The target is a CBS domain-containing protein from Eubacteriales, possibly a single domain of it.

Target sequence: MEVWHLMSPGAVTVGPEESVARAARLMERHGVGALPVCDREGRVKGILTDRDVAVRCVALGESPEETAVGQIMSRHVLTIPPGADARQAAQFMAQGQVRRLPVVEDGVLQGVISLGDVARCQACHLETLRALEEICREGAPGEG

Starting nanobody, numbered sequentially along the chain: EVQLVESGGGLVQAGGSLRLSCVASGISLRNLQLAWYRQPPGNERDWVATIWQSFAIYADSVKGRFTVSRDNAKNTLYLQMNSLEPEDTATYYCWDRDDDIWGQGTLVTVSS

This is the structural model for those sequences.
């Protein structure tokens, strides 16, 4: 089953020029721990997590209202094409130790697929379990 | 200035093989998420394969026939294409997802 069948289209995003404070409010309002960072054309520039906000802004005493998302975002974001198989999405989540992947085609964000979305595909249960094991492994870089 | 330059395209008979190269300058390919796309004549660009670290994923249409790899020492991304079919005819592009940079493409024509 291809990723676009399972993904959540119309993901909540933030621009790199927007404040970290606005990004944090979007995370709270929508119940998400990470936001894809996109330009006005919808091209993915990075990802911002609640951990990034806490560690790269608040912990350093920086003002979330005066700090731009682009200053603290992660530019190396693991993504997946909508035409990939959902099992391959789980393998990427395992390898990258992330629970969510931005779905990107031709540079433009199409949606977000989560490990929970993949788990609804019964043919993917083994790959889902393997991804969960890797995400939970001690020393894993984080959650998505 | 960052550039990606594809090469290795050409005319090949059905059943044949080609290896495409994508050489980067101005940036190291190490640790980047890289992909191959192709654009068949008169159609939109289609995803072919993606590599991140040593892990690779493939479109169903090429799985088992195509292999993507990276040589960090040569700063080069490869696409090994085996068992080529006429529907593989396209211009092949490499893409650096992290910097959102595309190569200019290399044409592959598979004749029956």
């Amino acid at each position: 089953m291809e990723v676009w069948h399972l993904m959540s289209p119309g993901a909540v995003t933030v621009g790199p020029e927007e404040s970290v404070a606005r990004a944090a409010r979007l995370m709270e309002r929508h119940g998400v721990g990470a936001l894809p960072v996109c330009d006005r054309e919808g091209r993915v520039k990075g990802i911002l997590t609640d951990r990034d906000v806490a560690v790269r802004c608040v912990a350093l005493g920086e003002s979330p209202e005066e700090t731009a998302v682009g200053q603290i975002m992660s530019r190396h974001v693991l993504t997946i094409p909508p035409g990939a198989d959902a099992r391959q999405a789980a393998q990427f989540m395992a390898q990258g130790q992330v629970r969510r992947l931005p779905v990107v085609e031709d540079g433009v964000l199409q949606g977000v697929i989560s490990l929970g979305d993949v788990a609804r595909c019964q043919a993917c249960h083994l790959e889902t379990l393997r991804a969960l094991e890797e995400i939970c492994r001690e020393g894993a870089p984080g959650e998505g | 200035e960052v550039q990606l330059v594809e090469s290795g395209g050409g005319l090949v008979q059905a059943g044949g093989s080609l290896r495409l190269s994508c050489v980067a300058s101005g940036i190291s390919l190490r640790n980047l998420q890289l992909a191959w796309y192709r654009q068949p004549p008169g159609n939109e660009r289609d995803w072919v394969a993606t590599i991140w670290q040593s892990f690779a994923i493939y479109a169903d249409s090429v799985k088992g026939r195509f292999t993507v790899s990276r040589d960090n020492a040569k700063n080069t991304l490869y696409l090994q294409m085996n068992s080529l079919e006429p529907e593989d005819t396209a211009t092949y592009y490499c893409w650096d997802r992290d910097d959102d940079i595309w190569g200019q493409g290399t044409l592959v024509t598979v004749s029956s």

All the structures and binding effects described here are computed predictions, and none has been measured.

Trial 1 changes leucine 32 to glutamine in the binder's CDR1. What happens when a leucine that only grazes target His76 becomes polar?

Prediction: Computed affinity increases. Gln32 forms a hydrogen bond with His76, probably a better use of the imidazole ring than a glancing nonpolar contact. This design becomes the baseline.

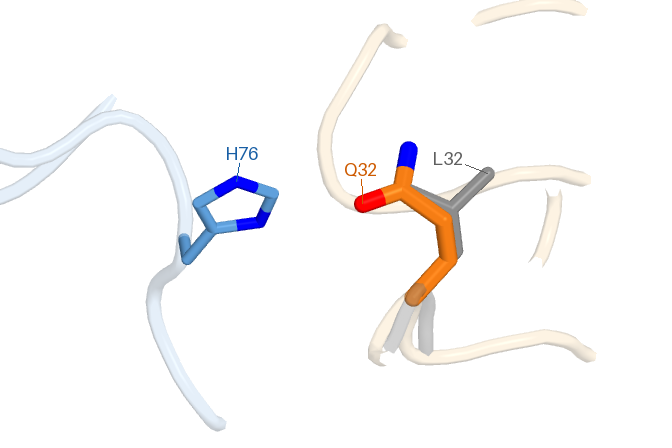
Leucine 32 to glutamine beside target His76, with the old side chain gray, the new one orange and target residues blue. These views use one predicted model apiece and draw its polar contacts as dashes; the description keeps to bonds found in a majority of the models.

Trial 2 changes isoleucine 57 to glutamine and aspartate 98 to asparagine. In CDR2, Ile57 rests against target Ile80, Gln88 and Phe92; in CDR3, Asp98 touches His76 and hydrogen-bonds to it and to the Val77 backbone. How do two amides fare here?

Prediction: The pair is predicted to be very damaging, and the complex cannot be modelled reliably. Placing a polar group against Ile80 and Phe92 is a plausible cause, but the edits cannot be separated. The baseline stands.

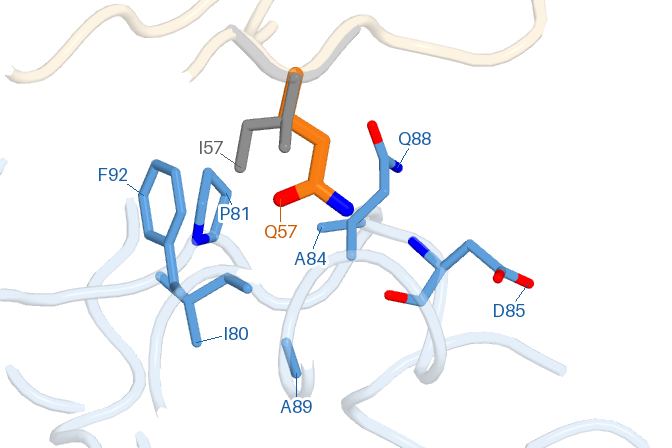
Isoleucine 57 to glutamine, overlaid on the baseline pose near target Ile80, Gln88 and Phe92.

Trial 3 changes threonine 50 to serine in CDR2 and arginine 97 to serine in CDR3. Thr50 contacts target Phe92, while Arg97 lies against Val77 and Thr79 and hydrogen-bonds to the backbone of Val44 and Arg75. What follows from shortening both?

Prediction: The edits are predicted to be tolerated, leaving binding about level. Ser50 brushes Pro81, and Ser97 makes no lasting contact. The old contacts seem dispensable in this setting, but neither edit is kept.

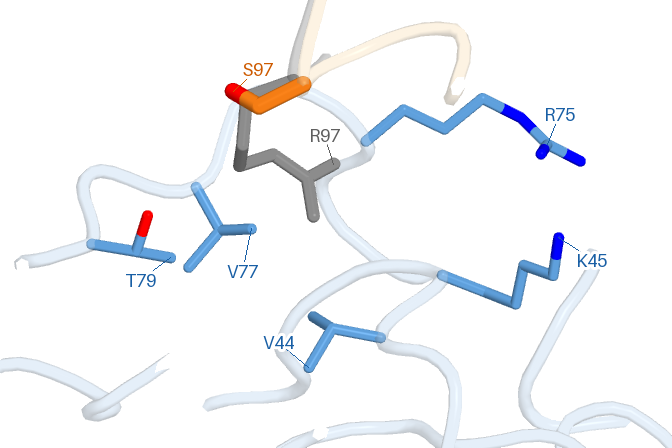
Arginine 97 to serine, with target Val44, Arg75, Val77 and Thr79.

Trial 4 changes threonine 50 to aspartate and phenylalanine 55 to leucine. Both of these CDR2 residues lean on target Phe92. What do an acid and a smaller hydrophobe do there?

Prediction: The combination is computed to be favorable and becomes the baseline. Leu55 meets target Gln91 and Phe92, while Asp50 only skims Pro81 and Phe92. Binder Arg97 trades its bonds to Val44 and Arg75 for one to the Val104 backbone, and at target Asp106, binder Trp95 gains a contact as binder Arg45 loses a salt bridge. Leucine may suit the helix surface better, though neither edit can take the credit alone.

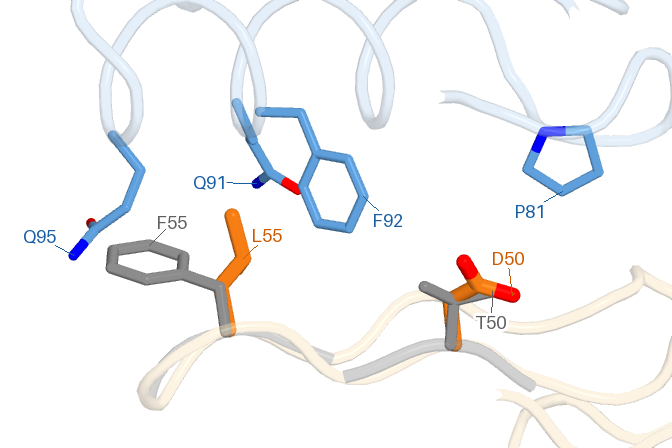
Phenylalanine 55 to leucine and threonine 50 to aspartate, with target Pro81, Gln91, Phe92 and Gln95.

Trial 5 changes tryptophan 52 to arginine in CDR2. The indole lies across target Leu78, Gln95 and Gly96. How does a long, charged side chain compare?

Prediction: Predicted affinity decreases sharply, and no trustworthy arrangement of the complex emerges. This uncharged patch probably suits a broad ring and offers little to compensate a charge. Trp52 stays.

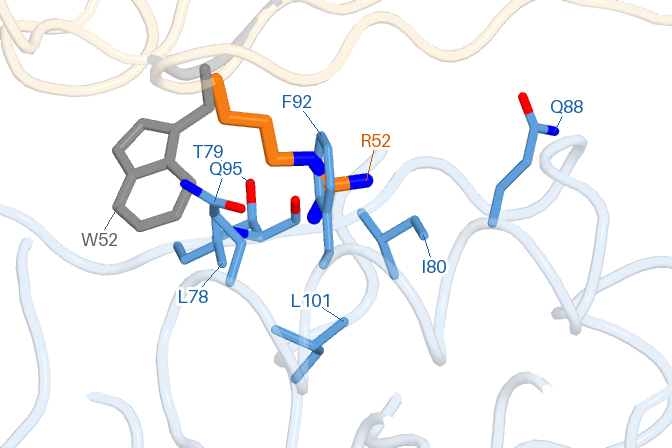
Tryptophan 52 to arginine, overlaid on the baseline pose near target Leu78, Phe92 and Gln95.

Trial 6 changes glutamine 53 to asparagine in CDR2 and arginine 97 to phenylalanine. Gln53 hydrogen-bonds to target Gln95; Arg97 touches Pro81 and bonds to the Val104 backbone. What comes of a shorter amide and an aromatic ring?

Prediction: Together they are predicted to diminish binding greatly, leaving the binder's placement uncertain. Asparagine may fall short of Gln95, and phenylalanine cannot donate arginine's hydrogen bond, so either could be responsible. Both are discarded.

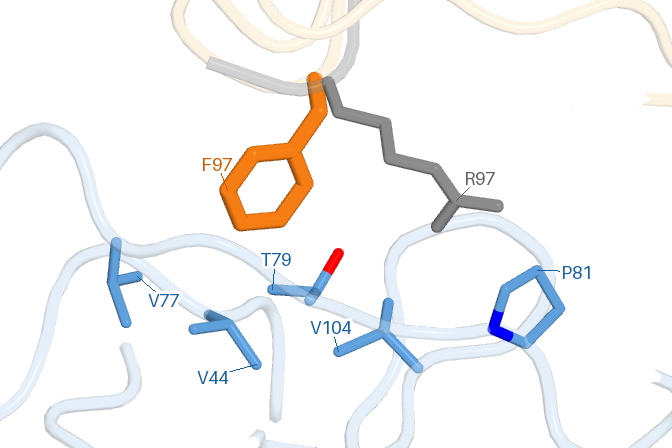
Arginine 97 to phenylalanine, with target Thr79, Pro81 and Val104.

Trial 7 changes glutamine 32 to glutamate and arginine 97 to histidine. Gln32 hydrogen-bonds to target His76, and Arg97 again engages Pro81 and the Val104 backbone. What is the effect of making the binder more negative?

Prediction: This is computed to be unfavorable, so the baseline holds. Glu32 keeps only a faint contact with His76. His97 hydrogen-bonds to Thr79, binder Asp50 settles against Pro81, and binder Asp98 bonds to His76. These gains perhaps fail to offset the lost bonds, but the cost cannot be assigned to one edit.

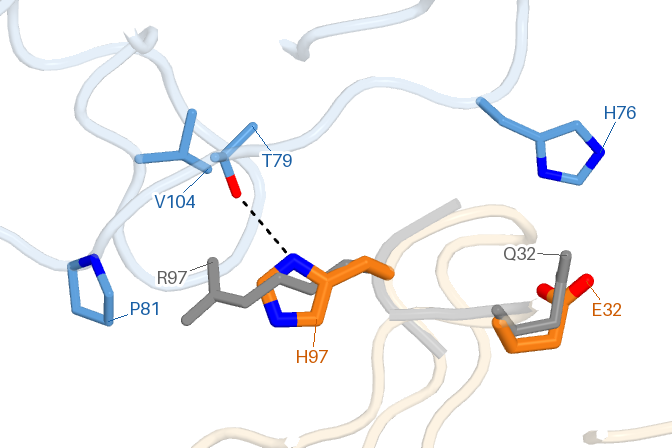
Arginine 97 to histidine and glutamine 32 to glutamate, with target His76, Thr79, Pro81 and Val104.

Trial 8 changes aspartate 98 to tyrosine. In this baseline, Asp98 only brushes target Arg75, His76 and Val77. What does a large ring do in its place?

Prediction: The edit is predicted to boost binding. Tyr98 sits against His76 and Val77, although binder Arg97 loses its bond to Val104. The ring likely covers surface that the short acid could scarcely reach. Tyr98 joins the baseline.

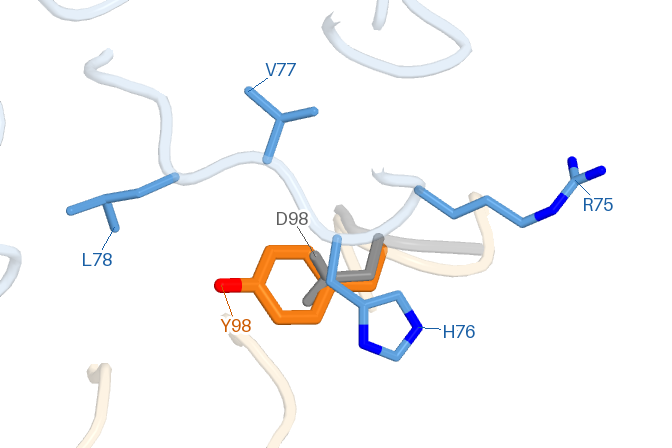
Aspartate 98 to tyrosine, with target Arg75, His76, Val77 and Leu78.

Trial 9 changes aspartate 50 to asparagine. Asp50 makes only light contact with target Pro81 and Phe92. Does its charge matter?

Prediction: Modelled affinity decreases steeply, and the pose becomes unreliable. The contacts do not explain this, particularly since neutral threonine and serine were accommodated in earlier designs. Asp50 is retained.

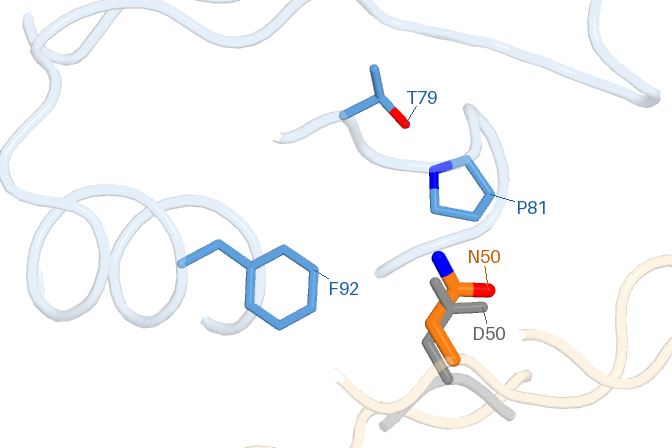
Aspartate 50 to asparagine, with target Thr79, Pro81 and Phe92.

Trial 10 changes arginine 97 to glutamine. Arg97 now just grazes target Thr79, Pro81 and Val104. How does a neutral, polar replacement fare?

Prediction: The edit is computed to be strongly unfavorable, with no dependable model of the complex. Such slight contacts cannot account for so large a loss. The baseline keeps Arg97.

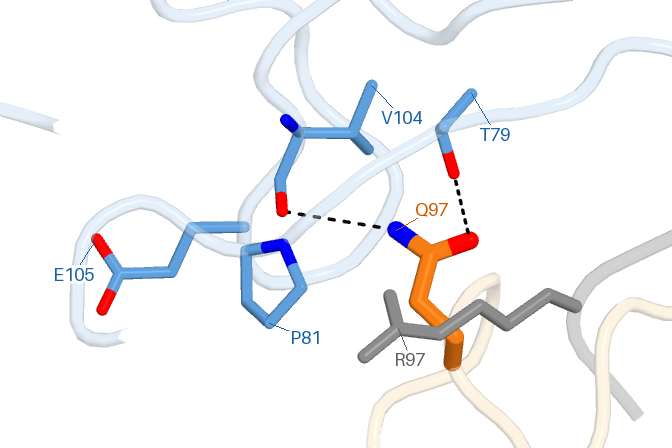
Arginine 97 to glutamine, with target Thr79, Pro81, Val104 and Glu105.

Trial 11 changes arginine 97 to glycine. What happens when the side chain skimming target Thr79, Pro81 and Val104 is removed altogether?

Prediction: Predicted affinity decreases greatly, and the edit is dropped. Gly97 has no persistent contact. Binder Leu55 leaves target Gln95 and binder Trp95 leaves Asp106, while binder Gln33, Asp50 and Trp102 pick up Leu78, Pro81 and Asp106, respectively. Arginine may help shape CDR3 in this baseline. Since serine was tolerated in trial 3, any such role seems to depend on the surrounding sequence.

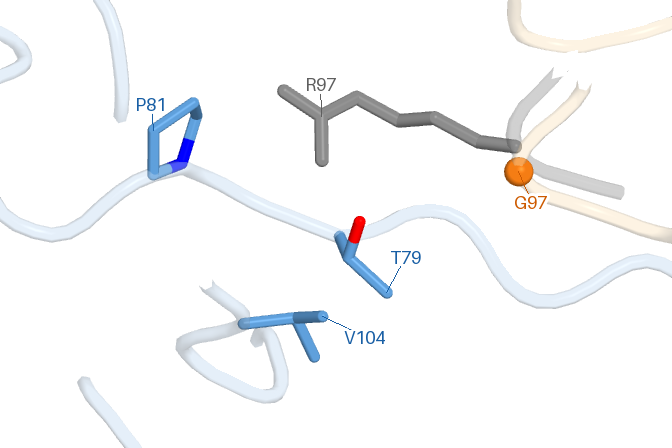
Arginine 97 to glycine, with target Thr79, Pro81 and Val104.

Trial 12 changes tryptophan 52 to phenylalanine. Trp52 now covers target Leu78, Phe92, Gln95 and Gly96. How much does ring size matter?

Prediction: The swap is predicted to be tolerated, with binding essentially unchanged. Phe52 meets the same residues, while binder Gln33 gains contact with Leu78 and binder Asp50 with Phe92. An aromatic face seems to matter more than the indole itself. The baseline keeps tryptophan.

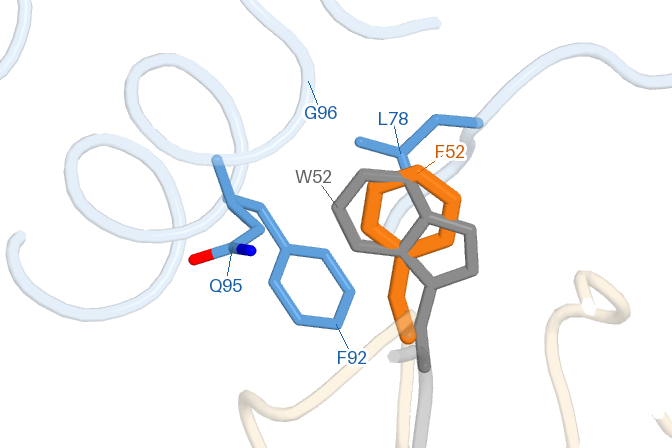
Tryptophan 52 to phenylalanine, with target Leu78, Phe92, Gln95 and Gly96.

Trial 13 changes leucine 55 to arginine. Leu55 nestles against Gln91, Phe92 and Gln95 on a target helix. What does a positive charge do among these neighbors?

Prediction: It is predicted to be severely damaging, and the binder finds no convincing position. Although glutamines can accept hydrogen bonds from arginine, nonpolar cover for Phe92 is probably worth more. Leu55 remains.

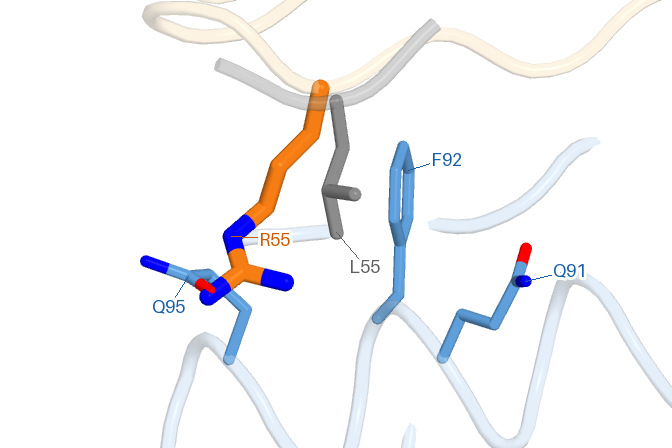
Leucine 55 to arginine, overlaid on the baseline pose near target Gln91, Phe92 and Gln95.

Trial 14 changes glutamine 33 to methionine in CDR1. Gln33 hydrogen-bonds to the backbone of target Thr79. How does a nonpolar chain of similar length compare?

Prediction: The edit is predicted to diminish binding drastically, and the docking is left in doubt. Methionine cannot reproduce the amide's hydrogen bond, which probably helps position the binder along this target loop. Gln33 stays.

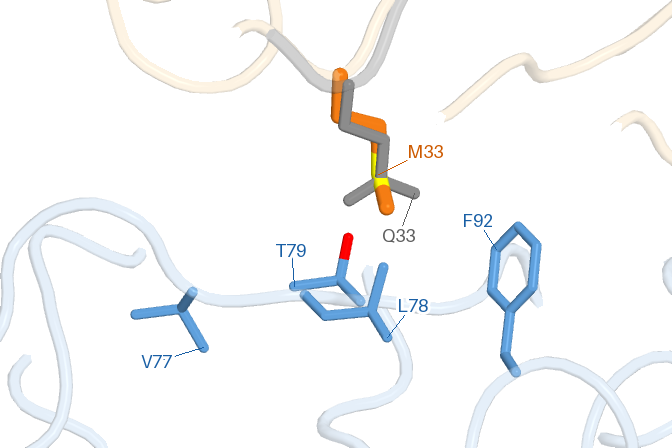
Glutamine 33 to methionine, overlaid on the baseline pose near target Val77, Leu78, Thr79 and Phe92.

Trial 15 changes tryptophan 52 to glutamate and tyrosine 58 to leucine. Trp52 spans target Leu78, Phe92, Gln95 and Gly96, while Tyr58 bonds through its backbone to Gln88. What follows from replacing both CDR2 rings?

Prediction: The pair is computed to be highly unfavorable, yields no credible pose and is set aside. Leucine could in principle keep a backbone bond, so suspicion falls on the charge at 52, in line with trial 5. The edit at 58 may still contribute.

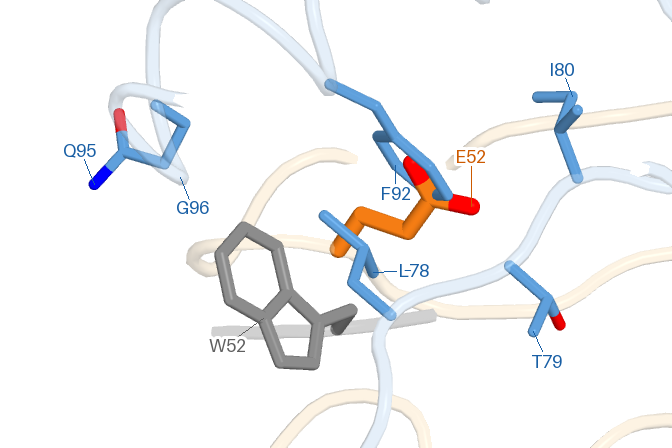
Tryptophan 52 to glutamate, overlaid on the baseline pose near target Leu78, Phe92, Gln95 and Gly96.

Trial 16 changes isoleucine 57 to arginine and aspartate 99 to asparagine. Ile57 presses against target Gln88 and Phe92, and Asp99, in CDR3, lightly touches His76. What does this shift toward positive charge bring?

Prediction: Computed affinity decreases heavily, and the complex cannot be placed with confidence. As in trial 2, losing a hydrophobe beside Phe92 is the likely cause, though a second edit again clouds the reading. The baseline is unchanged.

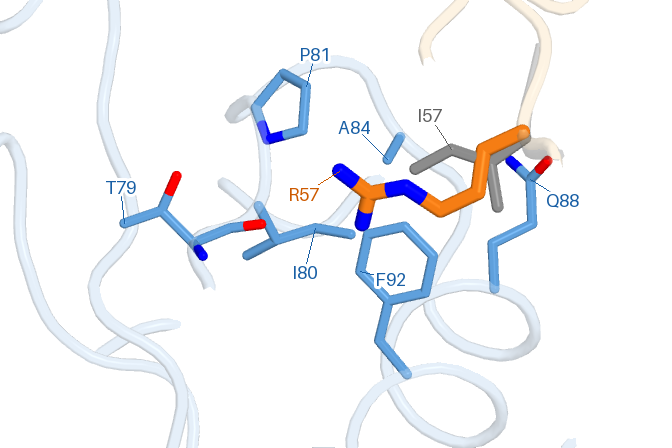
Isoleucine 57 to arginine, overlaid on the baseline pose near target Ile80, Gln88 and Phe92.

Trial 17 changes leucine 55 to isoleucine and tryptophan 95 to leucine. Leu55 contacts target Gln91, Phe92 and Gln95, and the binder's Trp95, in CDR3, lies against Asp106 and Gly107. How do these aliphatic replacements fare?

Prediction: They are predicted to be advantageous, and both enter the baseline. Ile55 keeps Phe92 and Gln95, Leu95 has no consistent target contact, and binder Tyr98 loses Val77. The contacts do not explain the gain, and it could come from either edit.

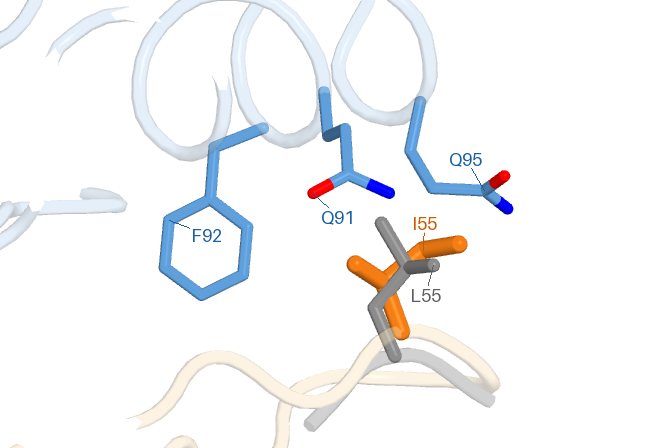
Leucine 55 to isoleucine, with target Gln91, Phe92 and Gln95.

The design from trial 17 is the best overall, with a confidently modelled interface and predicted binding far better than at the start. It carries leucine 32 to glutamine, threonine 50 to aspartate, phenylalanine 55 to isoleucine, tryptophan 95 to leucine and aspartate 98 to tyrosine.

Final sequence: EVQLVESGGGLVQAGGSLRLSCVASGISLRNQQLAWYRQPPGNERDWVADIWQSIAIYADSVKGRFTVSRDNAKNTLYLQMNSLEPEDTATYYCLDRYDDIWGQGTLVTVSS

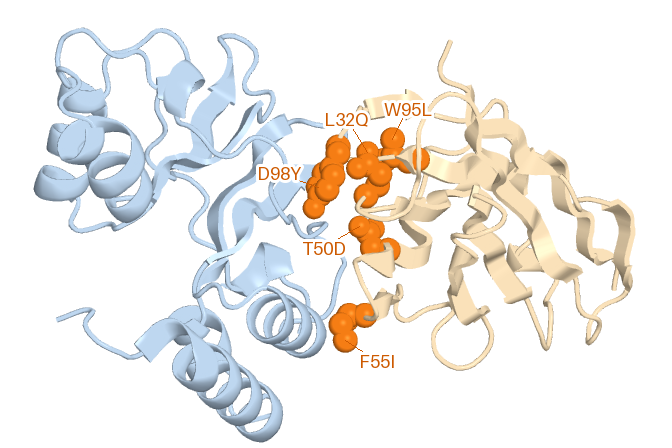
The final complex, with the target pale blue, the binder pale orange and side chains that differ from the start as orange spheres.

What does this target want from a binder? Above all, the predictions favor nonpolar cover from CDR2 over target Leu78, Ile80, Phe92 and the neighboring helix surface. That means an aromatic ring at binder position 52, isoleucine or leucine at 55 and, on evidence from paired edits only, isoleucine at 57.

Along the target's loop, they favor binder Gln33 bonding to the Thr79 backbone and binder Tyr98 against His76. Glutamine is preferred to leucine at 32, although its bond to His76 is not among the final contacts. Binder Asp50 and Arg97 are worth keeping in this sequence despite touching little.

Other final contacts were never tested in isolation: binder Trp47 against target Pro81, Gly83 and Ala84, binder Gln53 bonding to Gln95, the binder's Tyr58 backbone bonding to Gln88, and binder Asp100 in a salt bridge with Arg43. A possible repulsion between binder Asp60 and target Glu2 also remains unexplored.

The predictions argue against charge at binder positions 52 and 55, polar or charged residues at 57, methionine at 33, asparagine at 50, and glutamine or glycine at 97.